# Designing a nanobody against ribosomal protein eL31

The target is large ribosomal subunit protein eL31 from Thermoprotei.

Target sequence: MSEEGKITRSIHVIPLKRVYWGRRTNRADRAVRLIRKYVRRHFKEAEKIIIDPAVNEYVWSRSREKPPRRVIVEIRFDKEEKTAKVLLIRSSKAKIMSANSK

Starting nanobody, numbered sequentially along its chain: QVQLVESGGGSAQPGGSLRLSCAVSGSSISVIYMGWFRQAPGKQRELVARINIPIGTPNYADSVKGRFTISRDNGWNTVYLQSNSLKPEDSAVYYCNVLIYDEETRDLFHYWGQGTQVTVSS

This is the structural model for those sequences.
């Protein structure tokens, strides 16, 4: 009955570069399938995978043959509904920092 | 602000063991990867082990496979490197490295620790 205790959230970097190792046709389609396979592999209790339209739009943003080499997503898993929702994280290049406690 | 606390390290005999730990803290962060790189004098920094934090899947350099084990705590903010069957070639400064997503700035950051000396007697 409690909704808050049944939804988990995590941030993932999903590599998509392997679609460039095969045929050029349908690379964006294969990239979306890689995202779905990633979720299926790591969220085995999920019966339904919902990829938010923004993710698909990003993967196709240049062309079918030029998907991004990785995508950063937030995955929300609802245990009660057994549903994984994949949301796009828009982020720049990682910055390098020194994290020293003083 | 993000803080990294490294511990463990020191000296060991060949065949011995050491356990390293690295803890990250900060407000409004999501940890994506944590692990160690090492650098011996005159050599380039190289990956030793890294763990995908939300998934728990480790990745190891070939030179340490079967001897080193990386693990995470239940809170997803501390990782441990159990380093067994140590060799003189493992002597290096070991640097904790963390990839985080900062929820406030909505940026990705790599954080590097100060480094921890590991010395295996020859």
């Amino acid at each position: 009955m409690s909704e808050e205790g049944k939804i988990t959230r995590s941030i993932h970097v999903i590599p998509l570069k392997r679609v460039y190792w095969g045929r050029r046709t349908n690379r964006a389609d294969r990239a979306v399938r890689l995202i779905r396979k990633y979720v299926r592999r790591h969220f085995k209790e999920a019966e339904k995978i919902i990829i938010d339209p923004a993710v698909n739009e990003y993967v196709w943003s240049r062309s079918r043959e030029k998907p991004p080499r990785r995508v950063i997503v937030e995955i929300r898993f609802d245990k009660e509904e057994k549903t994984a929702k994949v949301l796009l994280i828009r982020s720049s290049k990682a910055k390098i920092m020194s994290a020293n406690s003083k | 602000q993000v803080q990294l606390v490294e511990s463990g390290g020191g000296s060991a005999q060949p065949g011995g063991s050491l356990r390293l730990s690295c803890a990250v803290s900060g407000s409004s962060i999501s940890v994506i990867y944590m692990g160690w790189f090492r650098q011996a004098p005159g050599k380039q920094r190289e990956l030793v082990a890294r763990i995908n934090i939300p998934i728990g899947t480790p990745n190891y350099a070939d030179s340490v496979k079967g001897r080193f084990t990386i693990s995470r705590d239940n809170g997803w903010n501390t990782v441990y490197l159990q380093s067994n069957s140590l060799k003189p070639e493992d002597s290096a400064v070991y640097y904790c490295n963390v990839l985080i997503y900062d929820e406030e700035t909505r940026d990705l950051f790599h954080y590097w620790g100060q480094g921890t000396q590991v010395t295996v007697s020859s």

All structures and binding outcomes here come from computation, and none is an experimental measurement.

## The CDR2 and CDR3 loops

What does Ile55Asn/Leu99Gln/Leu108Ser, spanning CDR2 and CDR3, do to the starting nanobody?

Prediction: a large loss. The mutant has no reliable placement on the target. Ile55 had rested against target His12 and His42, Leu99 had grazed Val13 and Ala94, and Leu108 had met Ile72, Ser91 and Ala94. All three swaps make a hydrophobic side chain polar, which probably weakens this packing, though their shares cannot be separated.

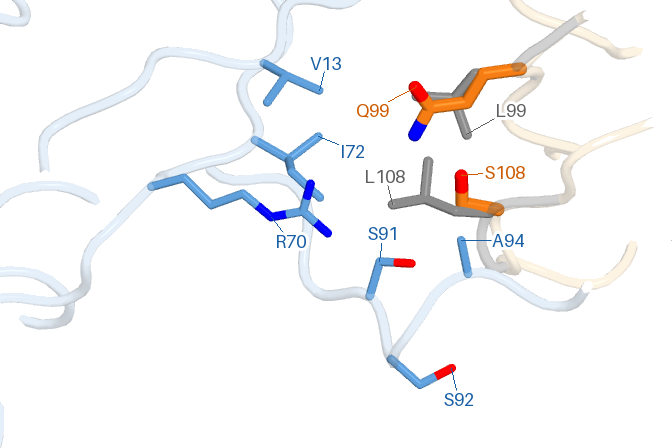
Leu108Ser and Leu99Gln overlaid on the earlier pose near target Val13, Ile72 and Ala94, with old side chains gray, new ones orange and target residues blue. These views use one predicted model apiece and draw its polar contacts as dashes; a bond that most other predictions lack is treated as absent in the text.

How does the starting design take Asn52Trp/Glu103Gln, in the same two loops?

Prediction: the pair is expected to hurt badly, again leaving no dependable binding arrangement. Asn52 only brushed target Tyr38, while Glu103 formed a salt bridge with target Arg9. Tryptophan may be too bulky here, and neutral glutamine cannot keep the charge pairing. Either could be responsible.

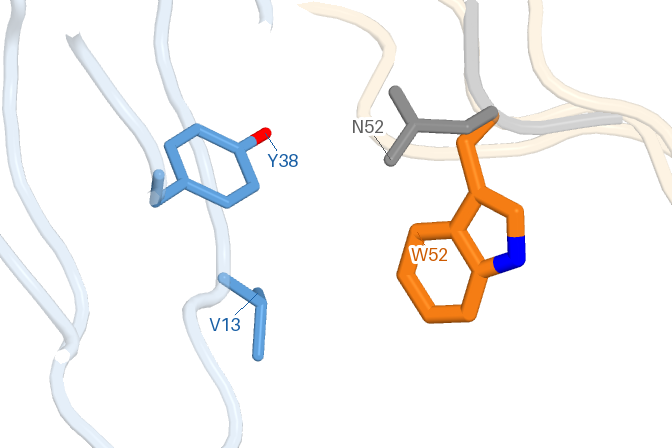
Asn52Trp overlaid on the earlier pose beside target Val13 and Tyr38.

## CDR3 along the target's C-terminal stretch

What follows from Phe109Tyr/His110Leu/Tyr111Trp, at three consecutive CDR3 positions?

Prediction: a gain, making this the best design so far. Position 109 still lies against target Lys95 and Met97, and 110 keeps its backbone hydrogen bonds to them, as in paired strands. Trp111 adds target Ser98 to the Met97 and Ala99 that tyrosine touched. The broader ring may cover this stretch better, and leucine may suit the strand pairing.

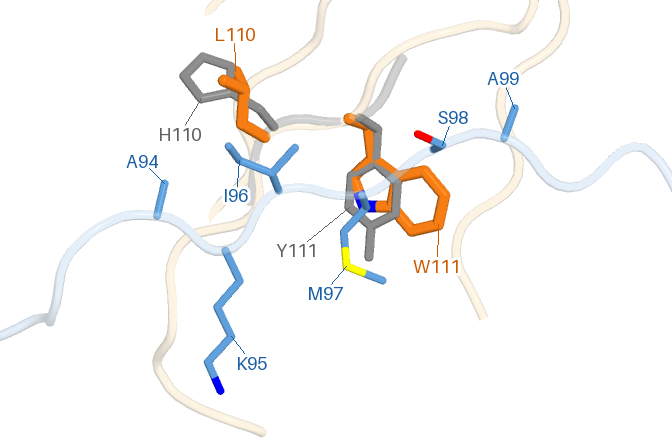
His110Leu and Tyr111Trp along target Lys95 to Ala99.

Does Tyr109Phe, undoing one of those swaps, make a difference?

Prediction: it is tolerated, with no real change, and Tyr109 stays. Either ring sits against target Lys95 and Met97. New contacts from binder Ile32 to target His12 and from binder Asn52 to target Tyr38 bring no net benefit. The hydroxyl seems dispensable, so the preceding gain probably came from position 110, 111 or both.

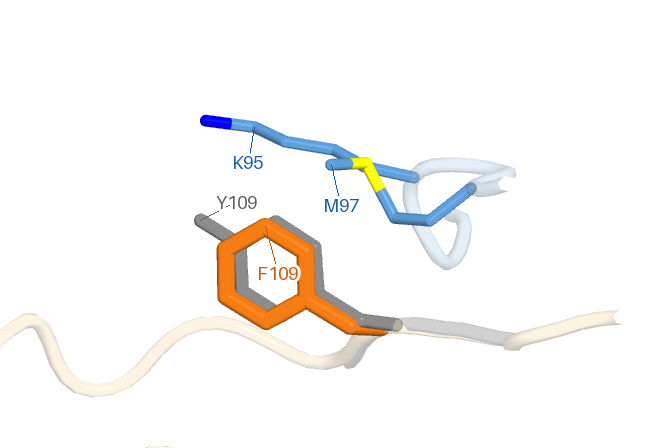
Tyr109Phe beside target Lys95 and Met97.

What about Leu108Lys, one step earlier in CDR3?

Prediction: severely damaging, with no trustworthy pose remaining. Leu108 nestled against target Ile72 and Ala94 while its backbone bonded to Lys95. Lysine could make the same backbone bond, so the likely problem is its side chain, which brings positive charge to a hydrophobic patch on an already basic protein.

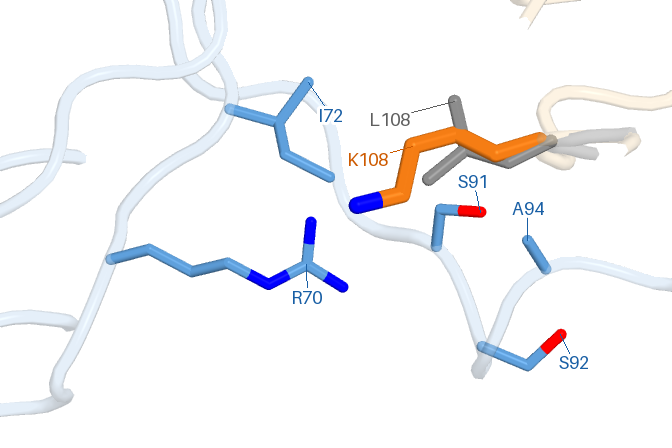
Leu108Lys overlaid on the earlier pose near target Arg70, Ile72 and Ala94.

## Around target Tyr38, Arg9 and Met97

How does Asn52Ile in CDR2 fare?

Prediction: a large loss. A faint touch on target Tyr38 gives way to an equally faint one on Val13. Elsewhere, binder Ser30 leaves target Ile11, and binder Leu108 trades target Ile72 for Ile89. The local contacts do not explain so large an effect, but a side chain branched close to the backbone might disturb the loop.

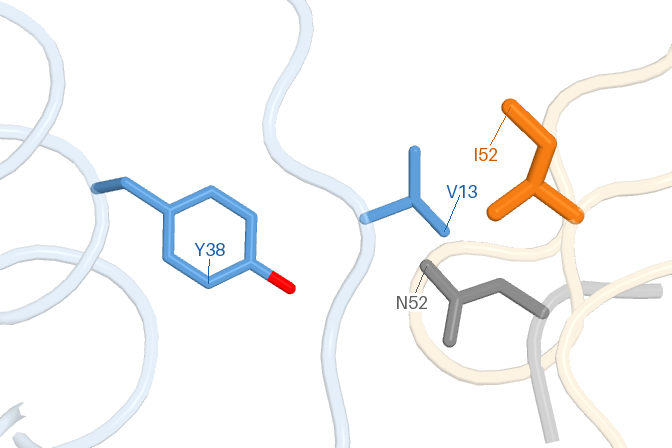
Asn52Ile near target Val13 and Tyr38.

What happens with Glu103Gln/Trp111Val, both in CDR3?

Prediction: the mutant is expected to diminish binding. Gln103 loses the salt bridge to target Arg9 and finds no lasting replacement. Val111 still reaches target Met97 and Ala99, but no longer Ser98. Lost charge pairing and reduced coverage are both plausible causes.

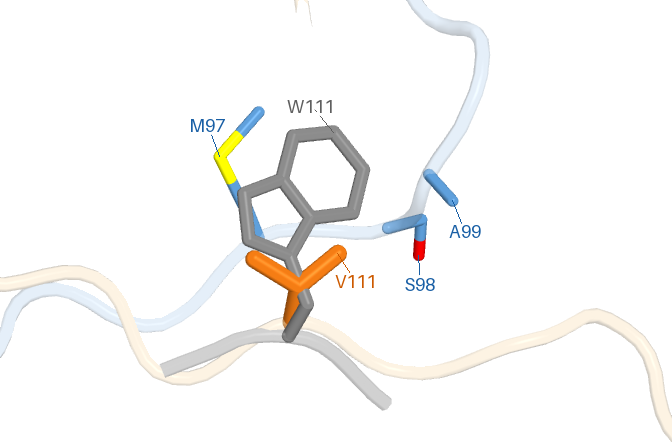
Trp111Val beside target Met97, Ser98 and Ala99.

What does Asn52Met do in CDR2?

Prediction: little changes, and the swap is not kept. Met52 gives up the light touch on target Tyr38 and has no steady partner. Binder Leu110 picks up target Ile96, while binder Ile55 loses target His12. Since flexible methionine is accepted, shape probably matters more than polarity at position 52.

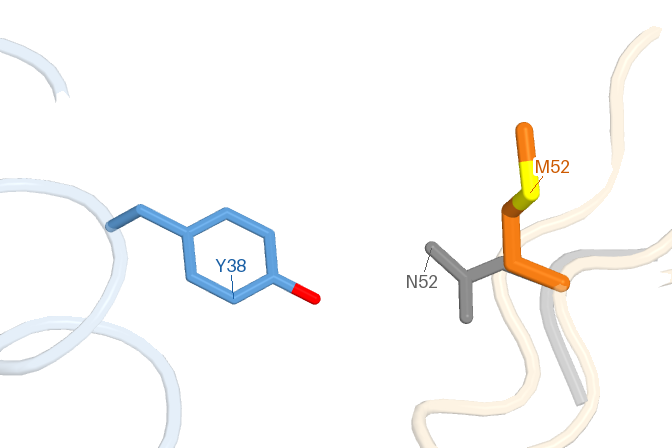
Asn52Met near target Tyr38.

What is the effect of Ile55Asn on its own?

Prediction: a loss. Ile55 lay against target His12 and the helix residues Tyr38 and His42. Asn55 keeps His42 and hydrogen-bonds to Tyr38, but lets go of His12. A nonpolar side chain among these rings appears to be worth more than the new hydrogen bond.

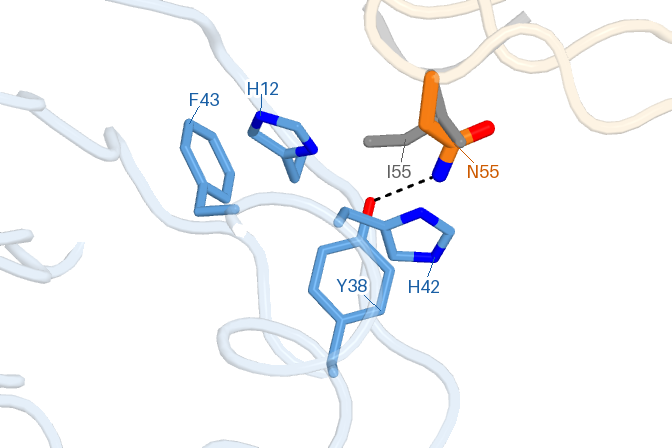
Ile55Asn among target His12, Tyr38 and His42.

What comes of Asn52Ser/Ile55Met/Leu110Phe, across CDR2 and CDR3?

Prediction: the combination is expected to hurt greatly. The pose shifts, with Ser52 making no stable contact and Met55 exchanging target Tyr38 for Phe43. Phe110 meets target Ile96, and its backbone bonds slide from Lys95 and Met97 to Met97 and Ala99. Binder Asp107 loses its salt bridge to target Lys95, and binder Leu108 its backbone bond there. This slip in strand alignment may explain the loss, although no single swap can be blamed.

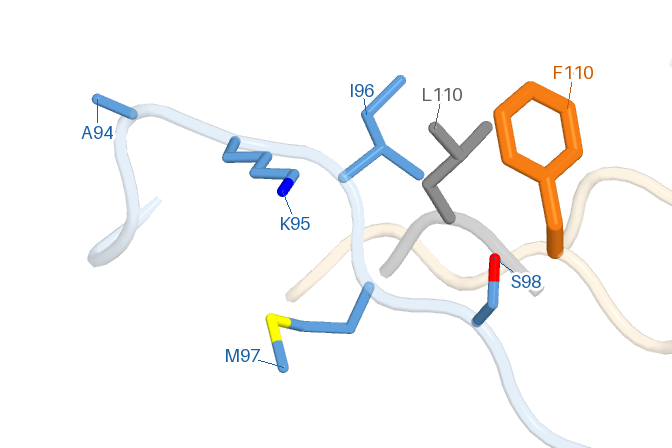
Leu110Phe along target Ala94 to Ser98.

## Around target Ile11, His12 and Ile89

How does CDR3 respond to Tyr101Arg/Asp107Tyr/Leu108Ala?

Prediction: a large loss, with the nanobody no longer reliably placed. Tyr101 had covered target Ile11 and Ile89, Asp107 had paired with Lys95, and Leu108 had sat against Ile72 and Ala94. The mutant puts charge by the isoleucines, removes an acid and shrinks a hydrophobic side chain, any of which could be costly.

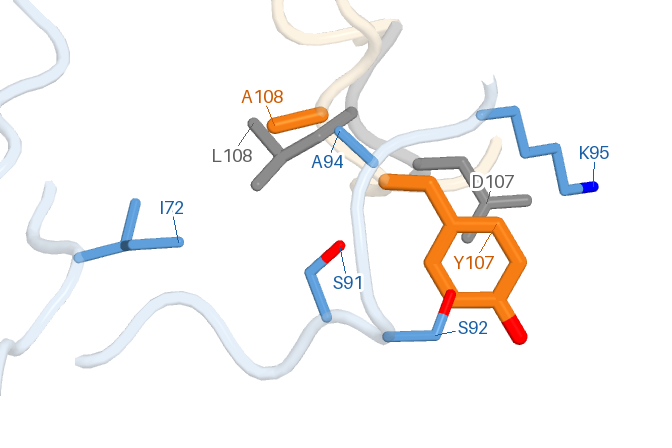
Leu108Ala and Asp107Tyr overlaid on the earlier pose near target Ile72, Ala94 and Lys95.

What about Pro54Trp/Ile55Leu/Glu103Gln, two swaps in CDR2 and one in CDR3?

Prediction: strongly damaging, and no convincing arrangement emerges. Compact Pro54 had fitted against target Ser10 and His12, beside Ile55. Tryptophan may crowd that spot or alter the turn, while leucine reshapes its neighbor and glutamine forfeits the salt bridge to target Arg9. The effects cannot be told apart.

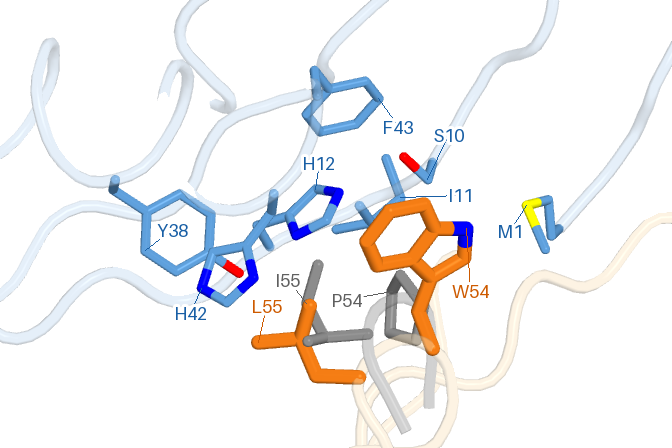
Pro54Trp and Ile55Leu near target Ser10, His12, Tyr38 and His42.

What do the CDR3 swaps Tyr101Lys/Trp111Lys bring?

Prediction: binding is expected to diminish sharply, leaving no credible pose. The rings had covered largely nonpolar surfaces, target Ile11 and Ile89 for Tyr101, and Met97 to Ala99 for Trp111. Lysines offer less flat surface and add positive charge, which probably suits this target poorly.

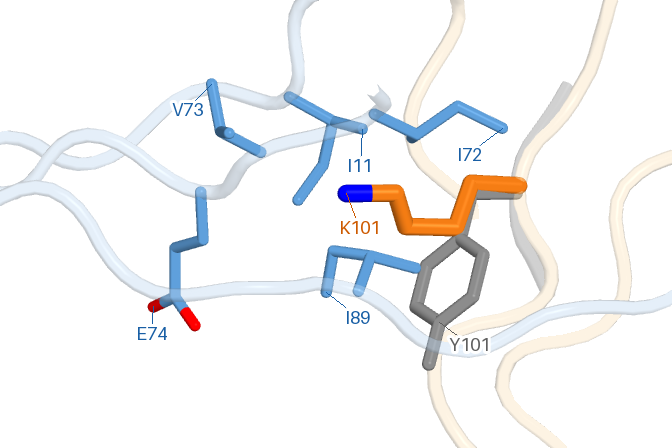
Tyr101Lys overlaid on the earlier pose near target Ile11, Ile72 and Ile89.

## CDR1 and CDR3 across the target's strands

What does Ser30Met/Asp107Glu, in CDR1 and CDR3, change?

Prediction: it is expected to boost binding and becomes the best design so far. Ser30 touched only target Ile11, whereas Met30 extends along Arg9, Ser10 and Ile11. Glu107 rests against target Lys95 without aspartate's salt bridge, and binder Ile32 loses target Val13. Methionine's longer reach is a plausible source of the gain, but neither swap is tested alone.

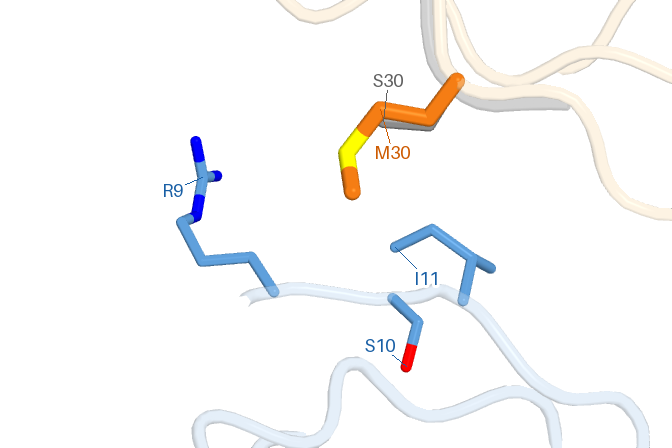
Ser30Met along target Arg9, Ser10 and Ile11.

How does this design take Leu99Tyr in CDR3?

Prediction: advantageous, so it is carried forward. Leucine only skimmed target Ala94, while tyrosine presses against it. Binder Tyr33 now meets target Val13 and framework Trp76 meets target Ser10, although binder Leu108 loses target Ser91. The larger ring probably fills spare room and helps neighboring residues settle.

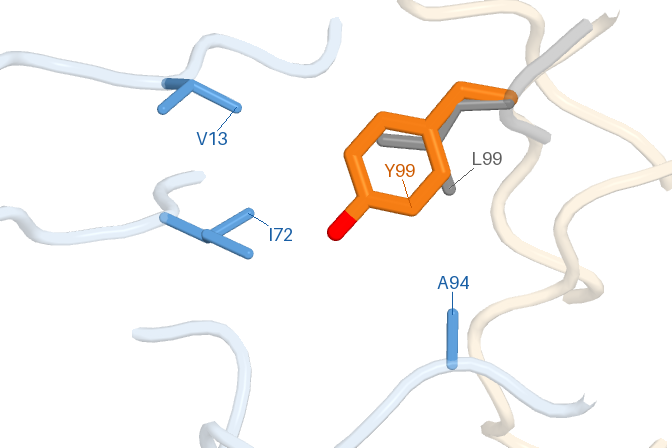
Leu99Tyr near target Val13, Ile72 and Ala94.

What results from Leu110Ala/Trp111Tyr, further along CDR3?

Prediction: a large loss, with no secure placement. Leu110 had bonded through its backbone to target Lys95 and Met97, and Trp111 had covered Met97 and Ser98. Tyr111 was compatible with the starting pose, so suspicion falls on alanine, which favors strands less than leucine does. The paired swaps leave that uncertain.

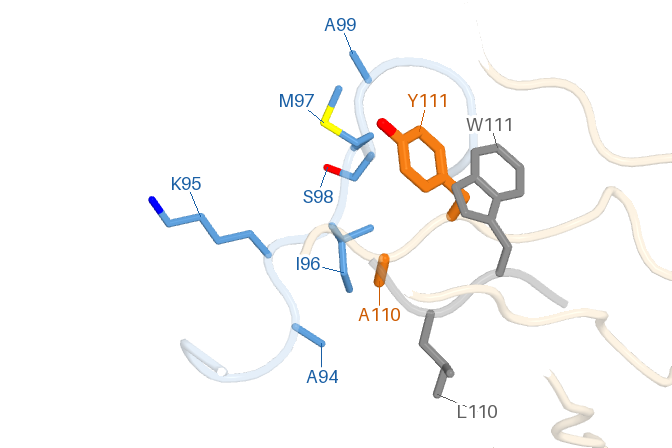
Leu110Ala and Trp111Tyr overlaid on the earlier pose or shown in place along target Lys95 to Ala99.

Does Tyr101Phe in CDR3 matter?

Prediction: it is tolerated without real change, and Tyr101 is retained. Both side chains cover target Ile11 and Ile89, suggesting that the ring does the work and the hydroxyl adds little.

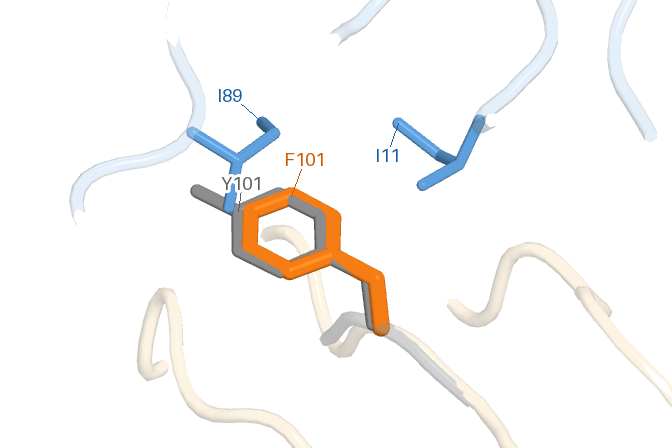
Tyr101Phe beside target Ile11 and Ile89.

## What eL31 wants from a binder

The best design overall carries Ser30Met/Leu99Tyr/Asp107Glu/Phe109Tyr/His110Leu/Tyr111Trp. It is a large predicted gain over the start, with moderate confidence in the modelled interface.

Final sequence: QVQLVESGGGSAQPGGSLRLSCAVSGSSIMVIYMGWFRQAPGKQRELVARINIPIGTPNYADSVKGRFTISRDNGWNTVYLQSNSLKPEDSAVYYCNVYIYDEETRELYLWWGQGTQVTVSS

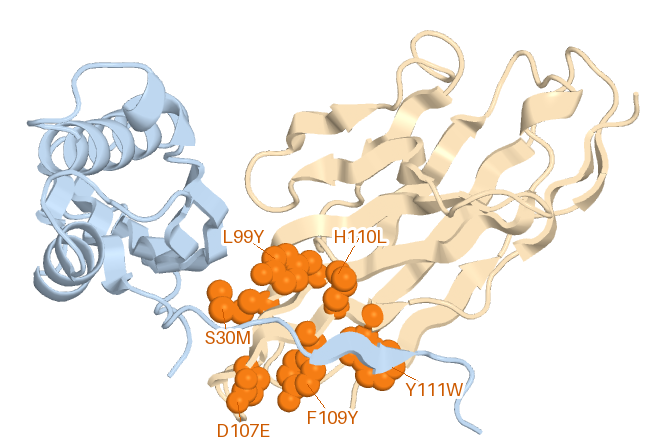
The whole final complex, with the target pale blue, the binder pale orange and side chains that differ from the start as orange spheres.

The predictions favor a binder that pairs its backbone with target Lys95, Met97 and Ala99, here through Leu108, Leu110 and framework Trp112. Along that stretch they favor leucine at 108 against target Ala94, either tyrosine or phenylalanine at 109, and the combination of Leu110 with Trp111.

Nearby, they favor nonpolar coverage: an aromatic ring at binder position 101 over target Ile11 and Ile89, tyrosine at 99 against target Ala94, and isoleucine at 55 by target His12 and His42. Met30 along target Arg9 to Ile11 is favored together with Glu107. Pro54 and the Glu103 salt bridge to target Arg9 look worth keeping, though neither is changed in isolation.

The clearest swaps to avoid are lysine at 108, isoleucine at 52 and asparagine at 55. Evidence from combined swaps also argues against positive charge at 101 or 111, small side chains at 108 or 110, and changes that shift the strand alignment.